Antibody Fv design against an anti-sigma factor antagonist

The target is an anti-sigma factor antagonist from Micromonosporaceae.

Target sequence: MSLSIQTRRRGDRETVISLHGEVDYATALDLRAAISATLTAGDVDSVVVDLAGVTFLDSTGVGTLVVATRICNDLRVEFRVCDPNPFIAKLFTVVGVAEMLGLPPAPGVSPRTIRQRAKSPASQVA

Starting Fv, with heavy (HC) and light (LC) chains each numbered sequentially: VH: QVQLVQSGAEVKKPGSSVKVSCKASGGTFSLSVFHWVRQAPGQGLEWMGGISVIRGTTDYNQRFKGRVTITADESTSTAYMELSSLRSEDTAVYYCARLIFDPSDFNLTLYWGQGTLVTVSS VL: DIVMTQTPLSLSVTPGQPASISCRSSQSLSFYNYIEDLHWYLQKPGQSPQLLIYFASNRFSGVPDRFSGSGSGTDFTLKISRVEAEDVGVYYCMQDLEYPLTFGQGTKLEIK

Modelled complex:
């Protein structure tokens, strides 16, 4: 089980975290550390996790992304993923997190409604 | 170390306004959300509103009907809450609470100021 | 608004004995079945609130392991396995799933 992570700034205040390999119980801590470093450094209002190099992602990986989304929502930092392979895209759709993570639902799978941001009572996005 | 120091106690007349300051040190000021929470004597905690420093956006509890204005000044690392049209029931301790990312727990931590007593009496 | 209801509102406990505090929300606090947006705070006499438990069951750094949280959805519990004199104060549950942020009424814990 291995995971390689590269972090780079893109544009004004966006950080891209590029992953290669597998995200599972053993490697999810590395992803968590990369997200933590980004948020601790500050001066960021957008974080993108690039999944193009990810060959496997399990429920621990999903949980890490969900917690990261929750944290970023409160900080008003945009958090999303991009370029999952078809198996990972299907997983996100089945568990109902695809839209929350910035993705369309996978073909042939019923999407779940993503919960709206709880911290914006007057401007909730529908 | 994260530290929040609030302005001192105030005594106010009904109908006037009060502006409480909250000076922050430690952490990255711009990546903070400041909440204001009050506590009337012998009572529980009531959220008043908050501000995201990085976005400059505010959210308010509708129970205050537009009497609350929350701002932040990056140059002085200070958040402010102004409550207008004061009533006797606004007598309370007013807390600022700063929401910051905590990497050790992979979560957000809410750091509280010492509180500011505002007494509204005729 | 999400209404948070704590029971009991007051506890008087002999040192060394357990204590249990319930918090019920008017709607589910679950975030995508991975997180419960429910947190527990202690306000000791004369102090500002301090975090004990986040996401329903995670102890904040430095909090003794005699404190534990459990629950999901709308029903949550804070337990203290053996109450000590330093645990005196008012305990609050708080939800941050949506604005306005709301707190329970508080549970005052005293030593017998």
């Amino acid at each position: 089980m291995s995971l390689s992570i590269q972090t780079r700034r893109r544009g004004d205040r966006e950080t891209v975290i590029s992953l290669h390999g597998e995200v599972d119980y053993a490697t999810a801590l590395d992803l968590r550390a990369a997200i933590s470093a980004t948020l601790t450094a500050g001066d960021v209002d957008s974080v993108v996790v690039d999944l193009a190099g990810v060959t496997f992602l399990d429920s621990t990986g999903v949980g890490t992304l969900v917690v990261a989304t929750r944290i970023c929502n409160d900080l008003r930092v945009e958090f999303r993923v991009c370029d999952p392979n078809p198996f990972i895209a299907k997983l996100f759709t089945v568990v109902g997190v695809a839209e929350m993570l910035g993705l369309p639902p996978a073909p042939g799978v019923s999407p779940r409604t993503i919960r709206q941001r709880a911290k914006s009572p007057a401007s909730q996005v529908a | 170390q994260v530290q929040l120091v609030q302005s001192g106690a105030e005594v106010k007349k009904p109908g006037s306004s009060v502006k409480v300051s909250c000076k922050a040190s430690g952490g990255t000021f711009s990546l903070s959300v400041f909440h204001w929470v009050r506590q009337a004597p012998g009572q529980g905690l009531e959220w008043m509103g908050g501000i995201s420093v990085i976005r400059g956006t505010t959210d308010y509890n509708q129970r205050f009907k537009g009497r609350v204005t929350i701002t932040a000044d990056e140059s002085t690392s200070t958040a402010y809450m102004e409550l207008s049209s004061l009533r006797s029931e606004d007598t309370a301790v007013y807390y600022c609470a700063r929401l910051i990312f905590d990497p050790s727990d992979f979560n957000l931590t809410l750091y509280w100021g010492q509180g500011t007593l505002v007494t509204v009496s005729s | 608004d999400i209404v948070m209801t704590q029971t009991p509102l007051s506890l008087s406990v002999t040192p060394g004995q357990p204590a249990s505090i319930s918090c019920r929300s008017s709607q589910s606090l679950s975030f995508y079945n991975y997180i419960e947006d429910l947190h527990w705070y202690l306000q000791k006499p004369g102090q500002s609130p301090q975090l004990l438990i986040y996401f329903a069951s995670n102890r904040f750094s430095g909090v003794p392991d005699r404190f534990s949280g459990s629950g999901s959805g709308t029903d949550f519990t804070l337990k203290i396995s053996r109450v000590e004199a330093e645990d005196v104060g008012v305990y609050y549950c708080m939800q941050d799933l949506e604005y306005p942020l709301t707190f329970g009424q508080g549970t005052k814990l005293e030593i017998k």

All structures and outcomes here are computed, and none has been confirmed by experiment.

Step 1 is HC F101N + HC F106W. HC F101 rests on target S36, L39 and I71, and HC F106 on target R32, I35, V67, A68 and I71. In this variant, the predicted bond with the target is weaker than in the parent sequence. The tryptophan keeps the same partners, while the asparagine hydrogen-bonds to target S36 but leaves I71. Lost hydrophobic cover may outweigh the new bond, though either mutation could be responsible.

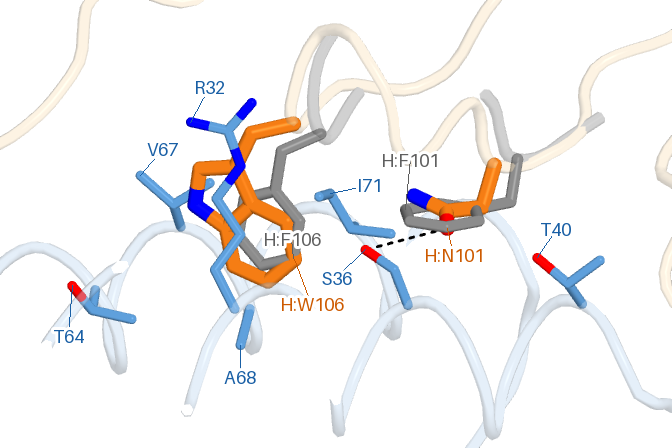
HC F101N + HC F106W near target R32, S36 and I71, with old side chains gray, new ones orange and target residues blue. Each close-up shows one of several predicted models, with close polar atoms joined by dashes; only those that persist from model to model count as bonds in the text.

Step 2, HC F106E + LC L97V, replaces the same HC F106 ring and a leucine that grazes target R70 and R115. With both in place, predicted binding falls. The glutamate forms a salt bridge with target R32 but gives up the nonpolar contacts, and the valine stays peripheral. One charge pair seems a poor exchange for covering a hydrophobic patch.

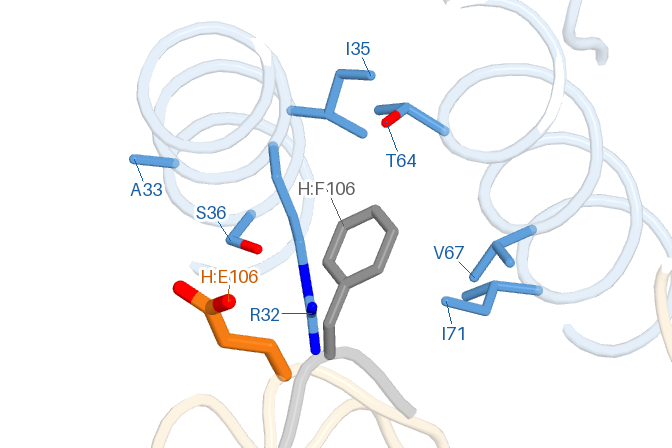
HC F106E beside target R32, I35, V67 and I71.

Step 3 is LC S30K + LC D96N. The serine brushes target R115, and the aspartate holds target R70 by a salt bridge and a backbone hydrogen bond while lying near target D74. If these are applied, binding is expected to go down sharply. The pose moves, the lysine finds no lasting partner, and LC N96 loses both links to target R70. Loosening the hold on that arginine may contribute, but the two mutations cannot be separated.

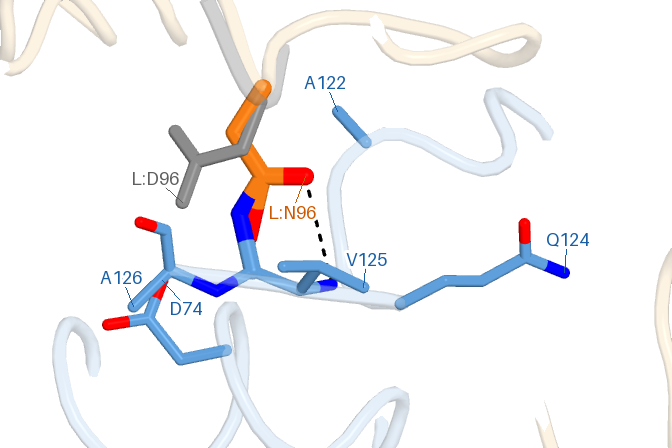
LC D96N near target D74, with the old binder laid onto the new pose.

Step 4 is HC T57I + HC F106P + LC F31H. The threonine has no steady contact, HC F106 covers its hydrophobic patch, and LC F31 lies against target V66, R70 and M100. In this variant, the modelled bond is far weaker than in the parent sequence. No reliable pose emerges, so the new contacts are unknown. Removing two interface phenylalanines is a plausible cause.

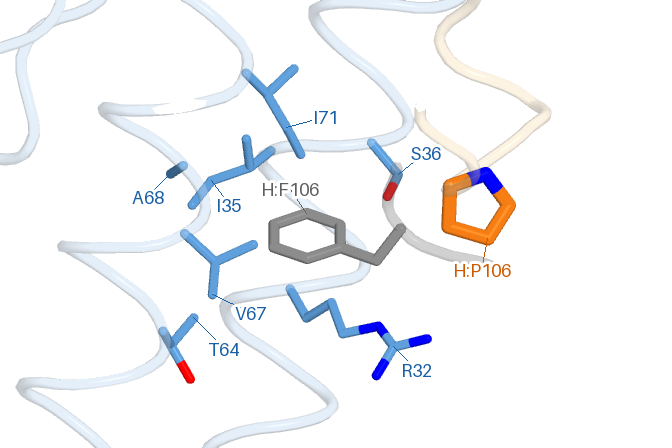
HC F106P near target I35, V67 and I71, with the variant laid onto the earlier pose.

Step 5, HC D59E + HC L99I, alters an aspartate paired with target R76 and a leucine resting on target D74. With these in place, computed binding falls. The glutamate only skims target R76, and the isoleucine only skims target L75. Charge and hydrophobicity are conserved, which suggests that length or branching matters.

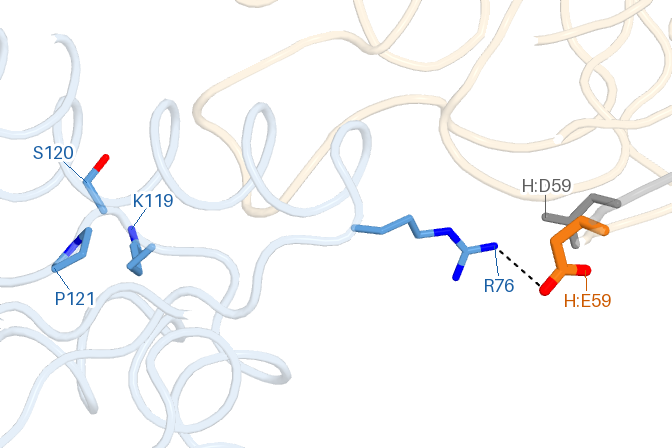
HC D59E beside target R76 and K119.

Step 6 is HC V53R + LC Y34V. The valine has no regular partner, and the tyrosine touches target V62, G63 and V66. If both are applied, binding is predicted to go up. In a shifted pose, HC R53 forms a salt bridge with target D45 and hydrogen-bonds to the target V44 backbone, despite the like charge of target R13 nearby. LC V34 retains target G63 and V66. The added polar links or the smaller LC side chain may improve the fit. Both mutations enter the parent sequence.

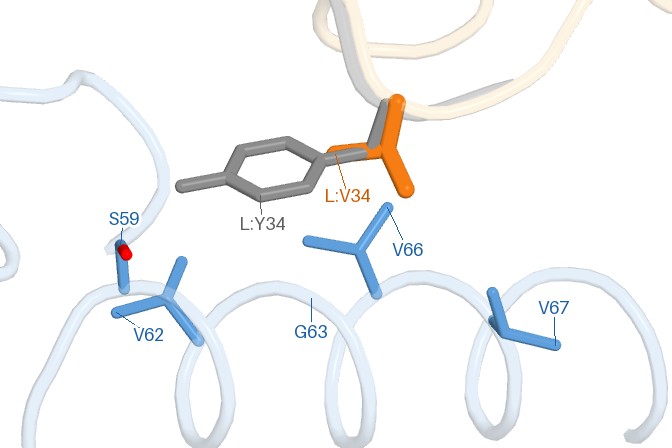
LC Y34V beside target V62, G63 and V66.

Step 7 is HC L31N + HC S52T. The leucine contacts target L39, G42 and L75, and the serine contacts target R76. In this variant, the predicted bond is about as strong as in the parent sequence. The pose shifts, the threonine keeps target R76, and the asparagine makes only glancing contact. The leucine's packing appears dispensable here, but neither mutation is kept.

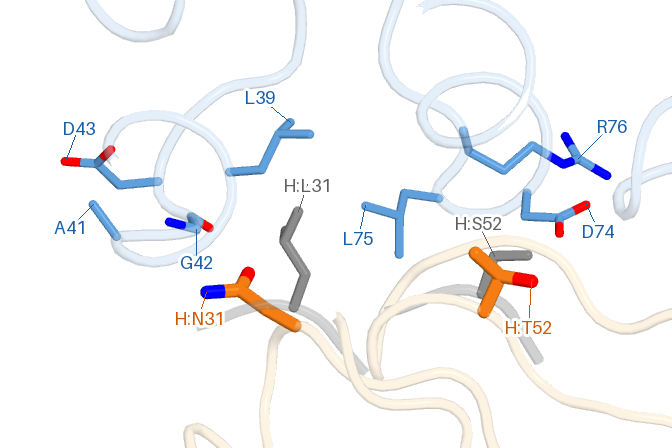
HC L31N + HC S52T near target G42, L75 and R76.

Step 8, HC L31V + HC F106Y, changes that leucine and the ring covering target I35, V67 and I71. With the pair in place, modelled binding drops. The valine loses target L39, and the tyrosine hydrogen-bonds to the target T64 backbone but leaves I35. Reduced nonpolar contact at either site could explain this.

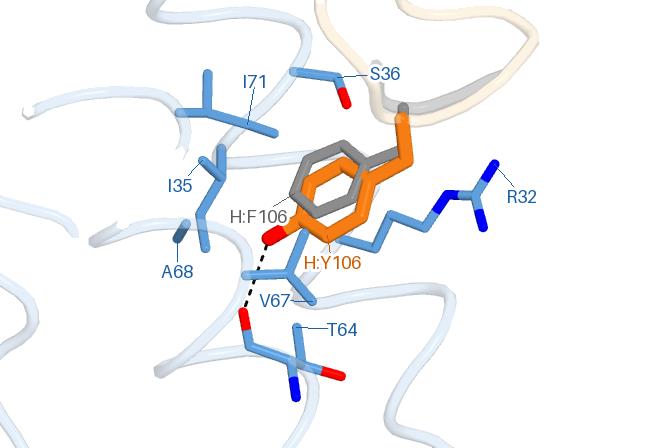
HC F106Y among target I35, T64, V67 and I71.

Step 9 is HC S30R + HC F101L + LC N33G. The serine touches target G42, the phenylalanine spans target S36, L39 and I71, and the asparagine has no steady partner. If all three are applied, binding is expected to go down. The pose moves, the leucine misses target S36, and neither arginine nor glycine engages. The lost contacts may be the cost, as may a more flexible LC loop.

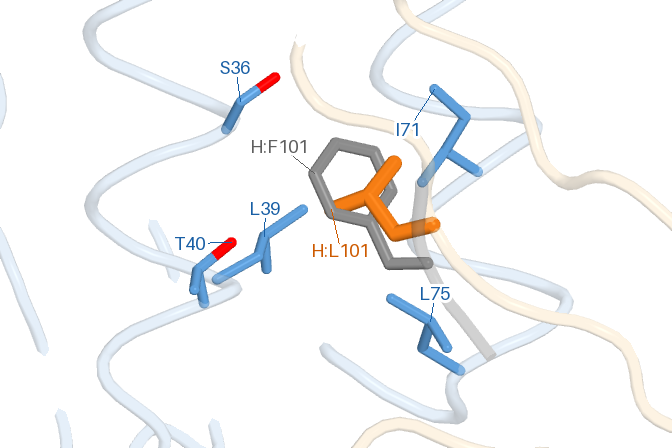
HC F101L beside target S36, L39 and I71.

Step 10 is HC S52T + HC L108N. The serine meets target R76, and the leucine sits on target I71, D74 and L75. In this variant, the computed bond is stronger than in the parent sequence. The threonine keeps its contact, while the asparagine stays against target I71 and L75 and adds a hydrogen bond to the I71 backbone. Satisfying a backbone group near the helix end probably helps, although the asparagine is not tested alone. Both mutations are carried forward.

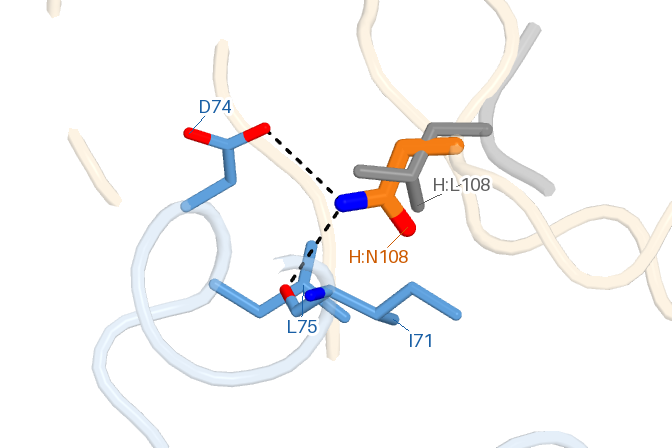
HC L108N beside target I71, D74 and L75.

Step 11 is HC S30L + HC N108W + LC S30N. The two HC residues hydrogen-bond to the target backbone at G42 and I71 respectively, and the LC serine grazes target R115. With these in place, predicted binding falls steeply. Both backbone bonds disappear, and the LC asparagine has no steady contact. The tryptophan bonds to target D74, but HC V33 and HC L99 lose their packing, suggesting that its bulk disturbs the site.

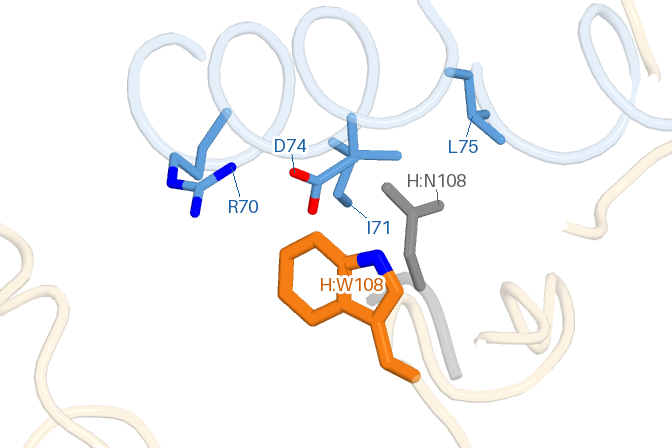
HC N108W among target I71, D74 and L75.

Step 12 is HC L31N + HC L99P. HC L31 now touches target L39, G42, L75 and V77, and HC L99 rests on target D74. If the pair is applied, binding is predicted to go down. The asparagine hydrogen-bonds to target D45, the proline hardly reaches the target, and HC S30 loses its backbone bond. Since step 7 tolerates the asparagine, proline at the base of CDR-H3 is the likelier cause.

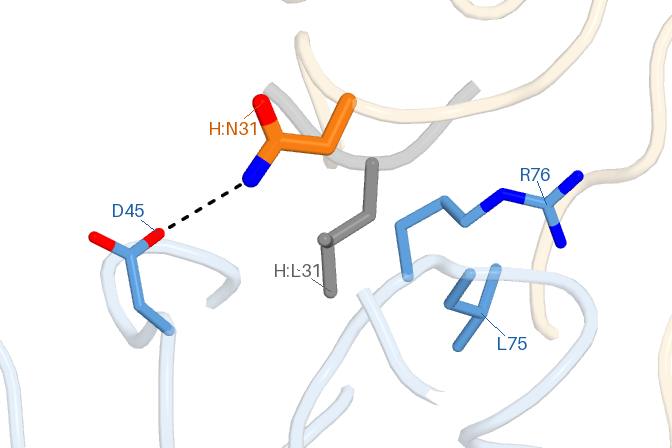
HC L31N near target D45 and L75, with the old binder laid onto the new pose.

Step 13 is HC I54V + LC D96N. The isoleucine lies against target D45 and R76, and the aspartate pairs with target R70 close to D74. In this variant, the modelled bond roughly matches that of the parent sequence, which is retained. The valine keeps only target D45. The asparagine loses the salt bridge but, unlike in step 3, preserves its backbone bond to target R70 and hydrogen-bonds to target D74. Relief of repulsion between the acids may offset the losses.

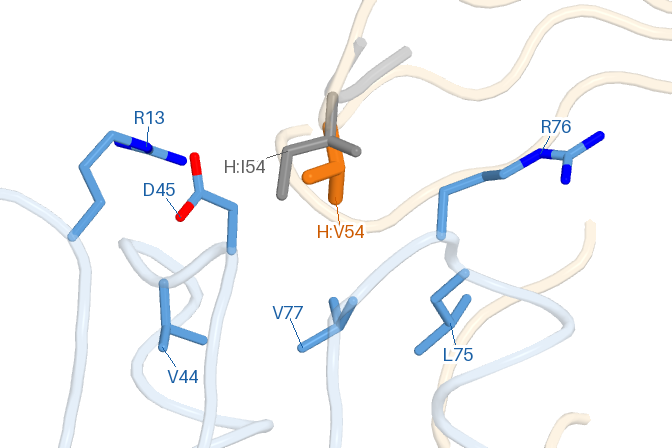
HC I54V near target R13, D45 and R76.

Step 14 is HC L31N + HC N107V + LC D96N. The leucine and aspartate have the partners just described, and HC N107 brushes target I71. With all three in place, predicted binding rises. In a shifted pose, HC N31 hydrogen-bonds to the target backbone at D43 and V44 and nestles against V44 and V77. LC N96 bonds to target D74, while HC V107 still only brushes target I71. The valine is the one previously untried mutation, yet its contacts do not explain the gain, so the three may act together through the pose. All are kept.

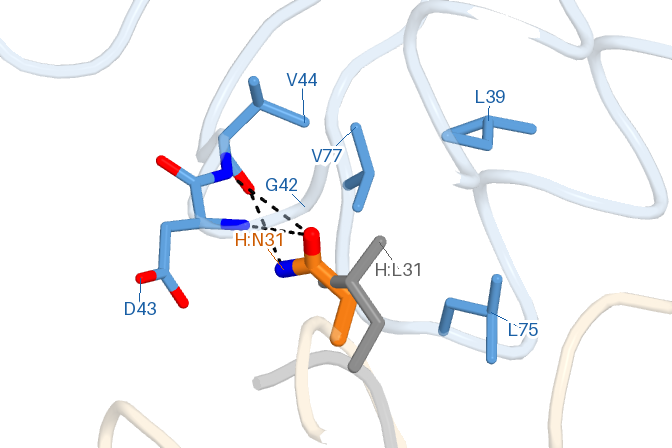
HC L31N beside target D43, V44 and V77.

The best design is the step 14 variant, with far stronger predicted binding than the start and a confidently modelled interface. It carries HC L31N + S52T + V53R + N107V + L108N and LC Y34V + D96N.

Final sequence: VH: QVQLVQSGAEVKKPGSSVKVSCKASGGTFSNSVFHWVRQAPGQGLEWMGGITRIRGTTDYNQRFKGRVTITADESTSTAYMELSSLRSEDTAVYYCARLIFDPSDFVNTLYWGQGTLVTVSS VL: DIVMTQTPLSLSVTPGQPASISCRSSQSLSFYNVIEDLHWYLQKPGQSPQLLIYFASNRFSGVPDRFSGSGSGTDFTLKISRVEAEDVGVYYCMQNLEYPLTFGQGTKLEIK

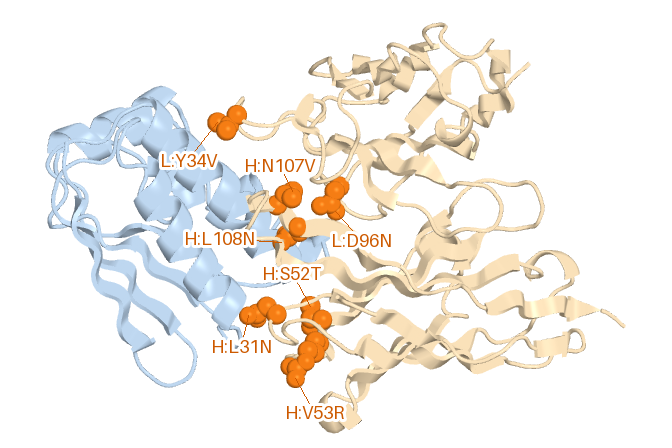
The final complex, with the target pale blue, the binder pale orange and side chains that differ from the start as orange spheres.

The predictions favor hydrophobic cover on the target's helices: HC F101 and F106 over target I35, L39, V67 and I71, and LC F31 and Y32 over target V66, V97 and M100. Valine suffices at LC 34. Around this core they favor matched charges, with HC D59 meeting target R76, LC D37 meeting target R70, and an HC arginine meeting target D45 (HC R53 in step 6, HC R55 in the final pose).

They also favor asparagines at HC 108 and HC 31 that reach the target backbone, and one at LC 96 facing target D74, though the last two depend on accompanying mutations. With the caution that every step combines mutations, they argue against replacing either CDR-H3 phenylalanine, reshaping HC D59 or HC L99, adding bulk at HC 108, or changing S30 on either binder chain.